# Mutational analysis of a minibinder against a Myxococcia SCP domain

The target is an SCP domain-containing protein from Myxococcia, and the sequence shown may be one domain of it.

Target sequence: MRRTAAVAIGLLAALAPACGCDDDDPYDSYRQRCVDKINRFRATEGKPAYARWTSAESCADSEAQSDSETGTAHGAFPSCGERAQNECPGWGSLEQIIDGCLDMMWAEGPGEPFSAHGHYLNMSSTSYTQVACGFYVTASGRVWAVQDFR

Starting minibinder, 92 residues: MAKKKKKELDVKLKATEEEEKKVYKLFKKLVKKYGAVDFMVVNDDDGNINLALVFDDDDDDDDIDLEEVKELFKKILPKNADKVKVKLQRYR

The target site comprises a loop from His74 to Pro78, a strand beginning at Arg83, a partly helical stretch from Glu112 to Asn122, and a loop from Ser125 to Tyr128. The binder meets it with its first helix and four strands. All structures here are computed rather than measured, so every effect on binding is a prediction.

## Candidate 1

Changing binder Lys28 to Arg gives a predicted loss. From the first helix, lysine hydrogen-bonds to the backbone of target Gly75 and Phe77 and rests against Phe77. Arginine instead lies against target Pro78, suggesting that its broader charged group suits this loop less well. The starting design remains the running best.

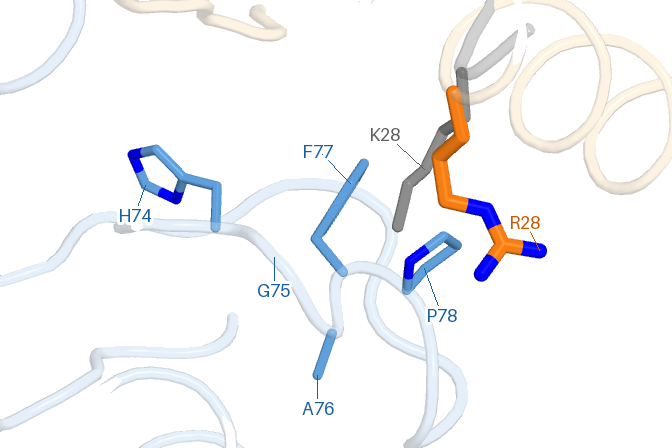
Binder Lys28 to Arg, with the old side chain gray, the new one orange and target residues His74 through Pro78 blue. Only one of the repeated predictions is pictured each time, with dashes for its possible hydrogen bonds; some don't hold up in repeat predictions, and the text doesn't count them.

## Candidate 2

Shortening binder Glu8 to Asp causes a large predicted loss and is rejected. The glutamate, on the first strand, hydrogen-bonds to target Ser115 and the backbone of Phe114 and Ser115. Aspartate keeps the charge but may lack the reach, although the variant cannot be placed reliably enough to tell.

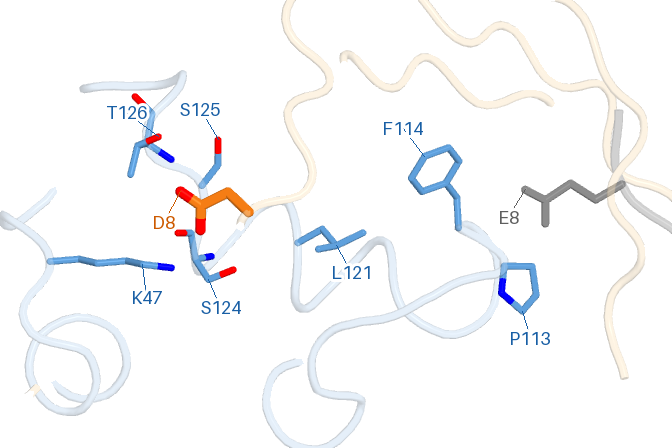
Binder Glu8 to Asp, overlaid on the earlier pose, with target residues including Pro113, Phe114 and Leu121.

## Candidate 3

Together, binder Tyr24 to Met, Asn50 to Asp, Ala52 to Ser and Gln89 to His bring a large predicted loss, and none is kept. Tyr24 lies against target Phe77 and Pro78 and hydrogen-bonds to the Arg83 backbone. Methionine lacks both its ring and its hydroxyl, a plausible cost, but the new pose is uncertain and the other mutations, near target Glu112 through Phe114, may contribute.

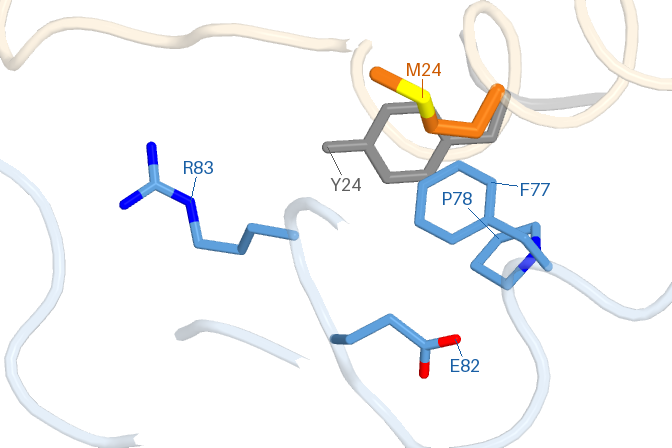
Binder Tyr24 to Met, with target Phe77, Pro78, Glu82 and Arg83.

## Candidate 4

Binder Asn43 to Glu produces a large predicted loss, so asparagine stays. This second-strand residue hydrogen-bonds to target Arg83 and Tyr128, while its backbone bonds to Ser127 and Tyr128. Glutamate might seem a natural partner for arginine, yet no dependable complex emerges. Hydrogen-bond geometry may matter more here than opposite charge.

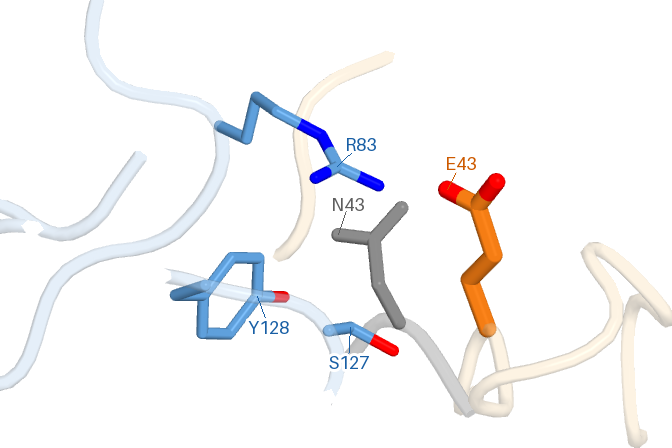
Binder Asn43 to Glu, with target Arg83, Ser127 and Tyr128.

## Candidate 5

With binder Glu8 to Pro, the predicted loss is large and the mutation is dropped. Proline cannot reproduce the glutamate's hydrogen bonds to target Phe114 and Ser115, and it tends to distort strands. Either effect could explain why the variant has no well-defined pose.

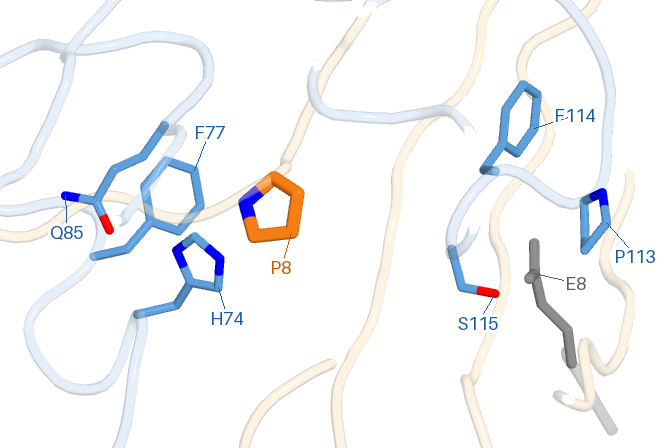
Binder Glu8 to Pro, overlaid on the earlier pose, with target residues including Pro113, Phe114 and Ser115.

## Candidate 6

Combining binder Glu8 to Val, Val41 to Ile, Asn43 to Gly and Val54 to Ala yields a large predicted loss. The set removes side chains that hydrogen-bond to target Ser115, Arg83 and Tyr128, and adds bulk beside Phe77. The missing bonds are a likely cause, but the placement is unreliable and no mutation is isolated. All four are discarded.

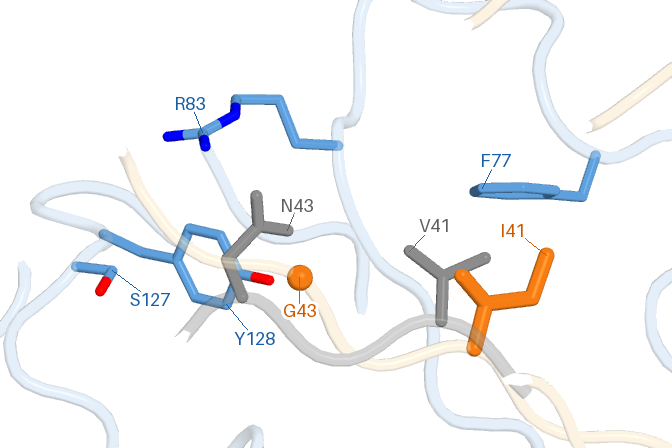
Binder Asn43 to Gly and Val41 to Ile, with target Phe77, Arg83, Ser127 and Tyr128.

## Candidate 7

Binder Glu8 to Phe, Tyr24 to Trp, Asp38 to Gly and Asn43 to Thr amount to a large predicted loss and are not retained. Phe8 still touches target Ser115, and Trp24 still meets target Phe77 and Pro78, but neither keeps its predecessor's hydrogen bonds. Thr43 bonds to target Tyr128 but no longer to Arg83, and Gly38 gives up a marginal contact with target His74. Packing apparently does not compensate for the lost polar contacts.

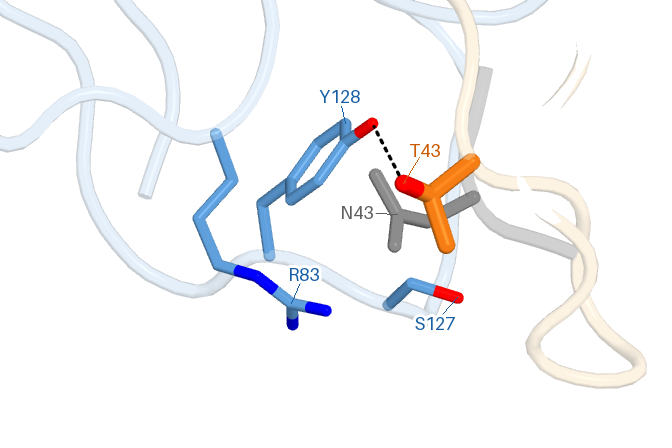
Binder Asn43 to Thr, with target Arg83, Ser127 and Tyr128.

## Candidate 8

Mutating binder Met40 to Tyr, Val41 to Phe, Asn43 to Ile and Asn50 to His leads to a large predicted loss. Position 40 leaves target Gly118 and His119 for Ser115, Phe41 spreads onto target His74, Ala84 and Gln85, and Ile43 can hydrogen-bond only through its backbone. His50 stays against target Phe114. The binder shifts, perhaps to accommodate its bulkier second strand, and the running best is unchanged.

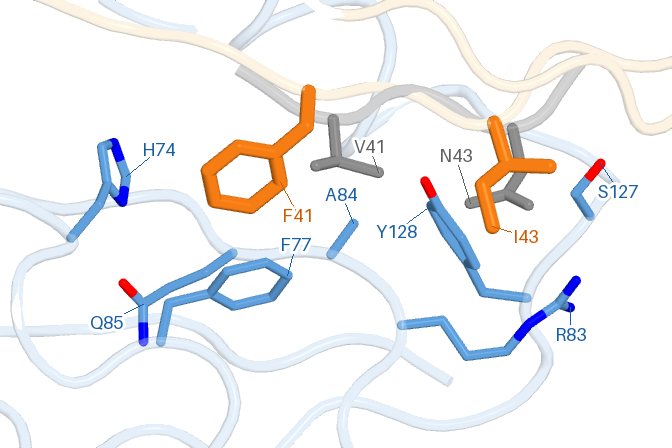
Binder Asn43 to Ile and Val41 to Phe, with target residues including His74, Phe77, Arg83 and Tyr128.

## Candidate 9

For binder Asp10 to Glu, Glu20 to Lys, Met40 to Glu and Asn43 to Asp, the outcome is a large predicted loss, and the set is dropped. Lys20 puts a like charge in place of the salt-bridge partner of target Arg83, while Glu40 replaces a nonpolar side chain lying on target Gly118 and His119. Both could be costly, but without a trustworthy pose the cause stays open.

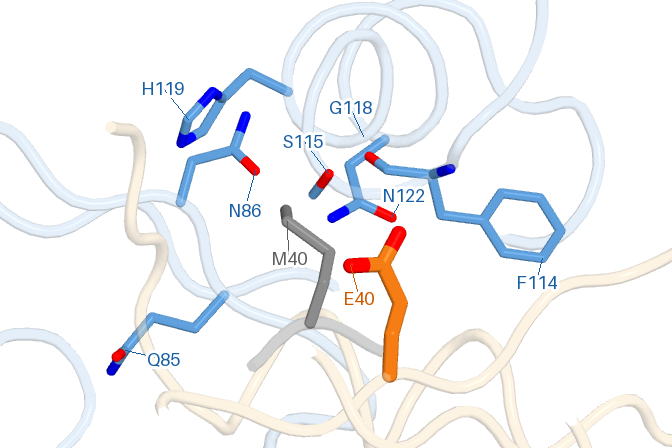
Binder Met40 to Glu, overlaid on the earlier pose, with target residues including Phe114, Gly118, His119 and Asn122.

## Candidate 10

Binder Asp10 to Gln, Phe39 to Tyr, Asn50 to Ala and Lys87 to Ile result in a large predicted loss. Tyr39 adds hydrogen bonds to the backbone of target His74 and Gly75, and Ala50 still meets target Phe114. However, Ile87 forfeits the salt bridge to target Glu112, Gln10 only grazes the target, and binder Glu8 and Asn43 lose contacts. These costs may outweigh the new bonds. The starting design stands.

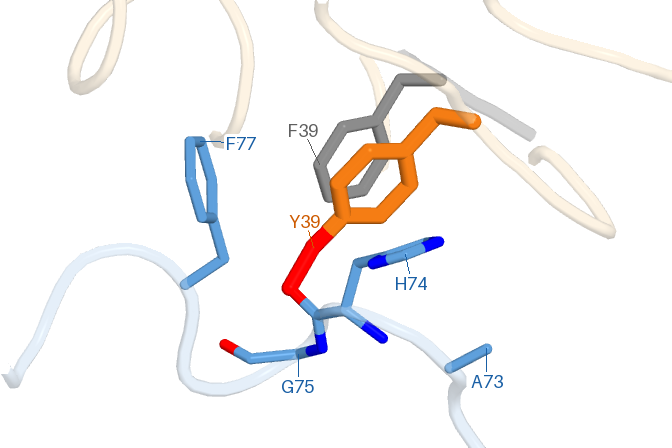
Binder Phe39 to Tyr, with target Ala73, His74, Gly75 and Phe77.

## Candidate 11

Together, binder Val37 to Ile, Asn43 to His, Asn50 to Arg and Leu51 to Met give a predicted gain. His43 packs against target Arg83 and Tyr128, hydrogen-bonds to both the side chain and backbone of Arg83, and adds a backbone bond to target Ser125. Its ring seems to supply polarity and packing surface at once.

Arg50, on the third strand, lies against target Phe114 and forms a salt bridge with target Glu112, which binder Lys87 releases. A long side chain with a charged tip plausibly suits these neighboring aromatic and acidic residues. Ile37 makes no consistent target contact, and Met51 only brushes target Phe114. The gain cannot be assigned to one mutation, and all four enter the running best.

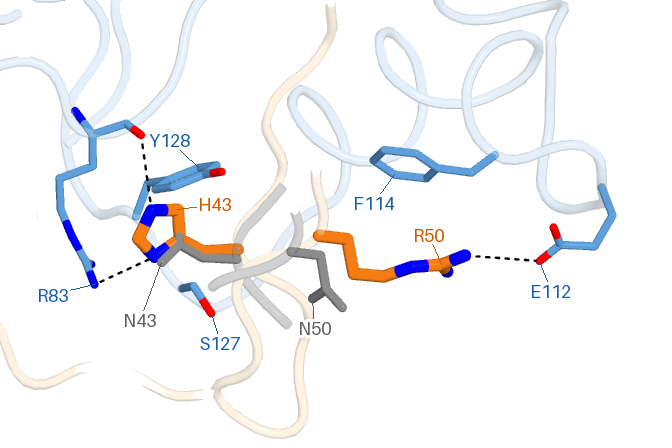
Binder Asn43 to His and Asn50 to Arg, with target Arg83, Glu112, Phe114, Ser127 and Tyr128.

## Candidate 12

Introducing binder Glu8 to Arg, Phe39 to Val, Val41 to Ala and Ala52 to Gly causes a large predicted loss, and none is carried forward. The first three keep their target partners, but Gly52 loosens its contact with target Phe114, and binder Tyr91 loses target Pro113 and Ser115. Reduced nonpolar bulk may contribute, though the contacts only partly explain so large an effect.

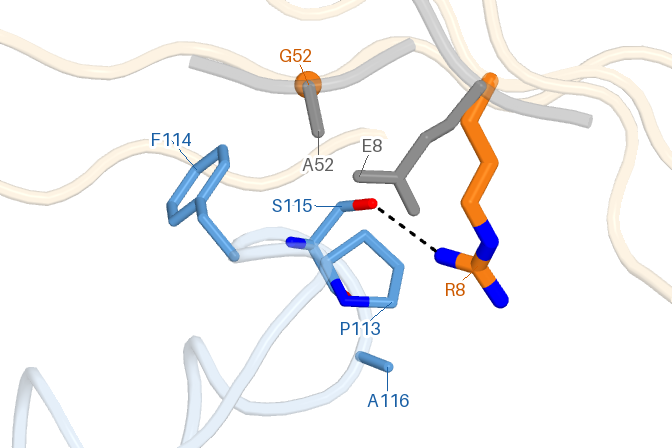
Binder Glu8 to Arg and Ala52 to Gly, with target Pro113 through Ala116.

## Candidate 13

Binder Glu8 to Lys, Asp10 to Pro, Val42 to Leu and Tyr91 to Thr incur a large predicted loss and are set aside. Val42 nestles among target Phe114, Gly118, Leu121 and Asn122, where leucine may not fit. The set also alters two hydrogen-bond partners of target Ser115 and puts proline in a strand. With the pose uncertain, these explanations remain tentative.

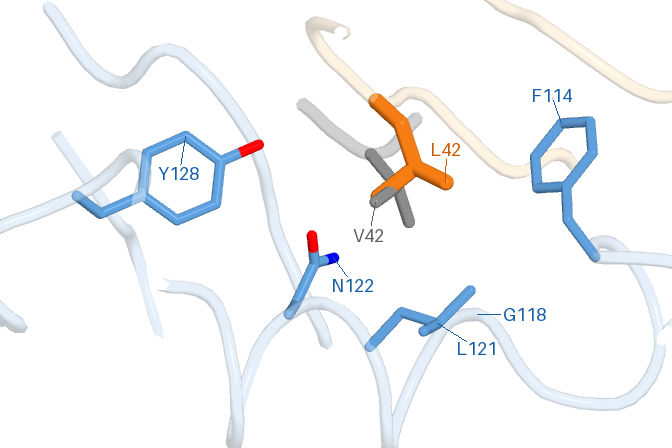
Binder Val42 to Leu, with target Phe114, Gly118, Leu121, Asn122 and Tyr128.

## Candidate 14

Changing binder Phe27 to Leu brings a predicted gain and is adopted into the running best. Neither side chain at this first-helix position consistently touches the target, and the only contact change is that binder Glu8 stops packing against target Ser115. The contacts do not explain the gain, which might arise from packing within the binder.

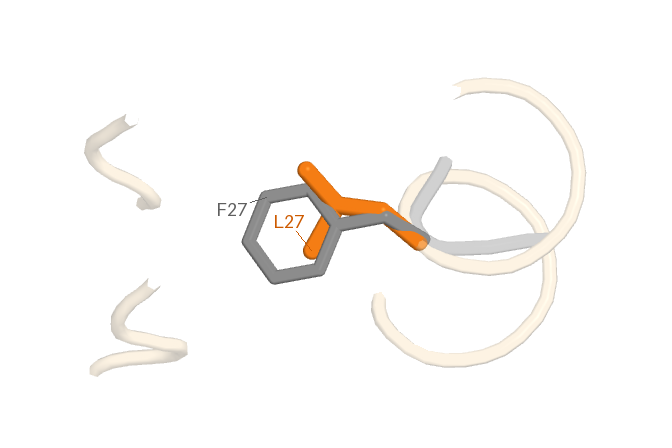
Binder Phe27 to Leu, with no target residue near enough to be shown.

## Candidate 15

With binder Met51 to Glu comes a large predicted loss, so methionine is kept. This third-strand residue only skims target Phe114, yet the variant has no reliable placement. One possibility is that the side chain supports the binder's fold, where leucine or methionine would fit but a buried charge would not.

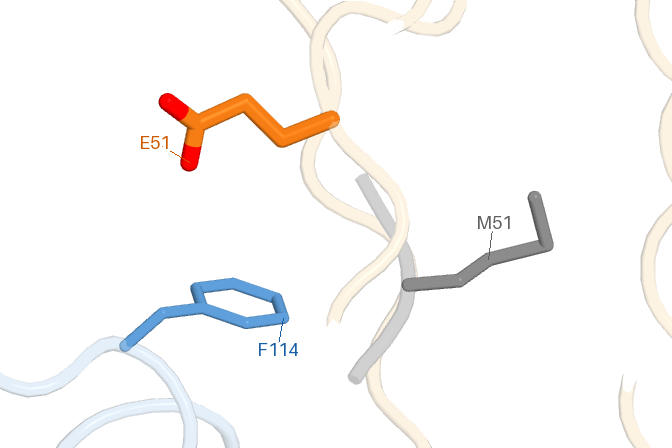
Binder Met51 to Glu, overlaid on the earlier pose, with target Phe114.

## Candidate 16

Trimming binder Val41 to Ala gives a predicted loss and is rejected. Valine sits against target Phe77, and its backbone hydrogen-bonds to target Asn122. Here alanine only grazes target Ala84 and Asn122, and binder His43 loses its backbone bond to target Ser125. Alanine retains valine's contacts in candidate 12, so the smaller side chain may make them less secure without ruling them out.

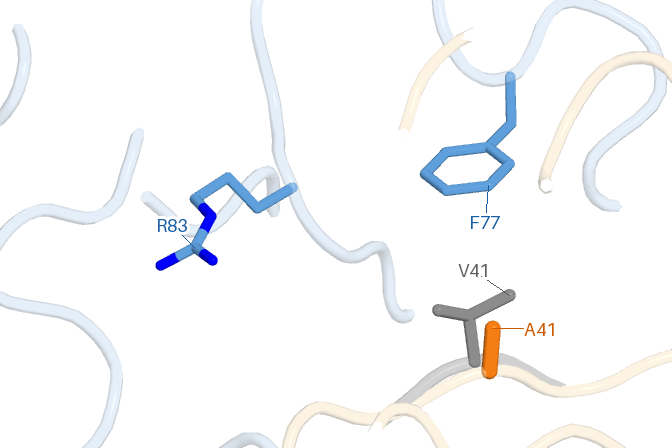
Binder Val41 to Ala, with target Phe77 and Arg83.

## Candidate 17

Lengthening binder Asp10 to Glu leaves predicted binding essentially unchanged. The first-strand side chain now packs more fully against target Phe114, but its negative charge approaches target Glu112. The two effects may cancel, and the running best keeps aspartate.

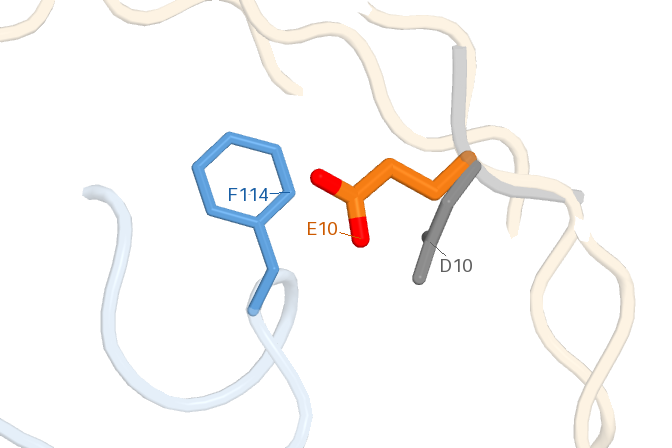
Binder Asp10 to Glu, with target Phe114.

## Final design and target preferences

The overall best is candidate 14, a large predicted gain over the start, with a confidently modeled interface. It carries binder Phe27 to Leu, Val37 to Ile, Asn43 to His, Asn50 to Arg and Leu51 to Met.

Final sequence: MAKKKKKELDVKLKATEEEEKKVYKLLKKLVKKYGAIDFMVVHDDDGNIRMALVFDDDDDDDDIDLEEVKELFKKILPKNADKVKVKLQRYR

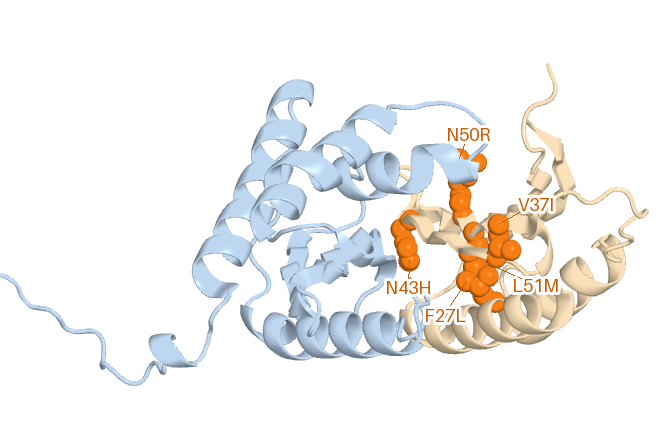
The final complex, with the target pale blue, the binder pale orange and side chains that differ from the start as orange spheres.

The predictions favor an interface centered on the binder's second strand. Its nonpolar Phe39 and Val41 cover target Phe77, while Met40 and Val42 cover the surface around target Phe114 and Gly118. Binder position 43 appears best served by histidine or asparagine, which hydrogen-bond to target Arg83 while resting on Tyr128. Binder Asp44 and Asp45 extend the hydrogen bonding to target Ser127 and Thr126.

On one flank, the favored binder offers acidic Glu20 to target Arg83, aromatic Tyr24 to target Phe77 and Pro78, and Lys28 to that loop's backbone. On the other, binder Glu8 and Tyr91 hydrogen-bond to target Ser115, Arg50 pairs with target Glu112, and Ala52 lies against target Phe114. Among binder positions with little target contact, leucine is preferred to phenylalanine at 27, and a nonpolar residue at 51.

The predictions argue most directly against aspartate or proline at binder position 8, arginine at 28, alanine at 41, and glutamate at 43 or 51. The combined mutations also suggest avoiding several bulkier side chains at once on the second strand, or trading hydrogen bonds for packing alone.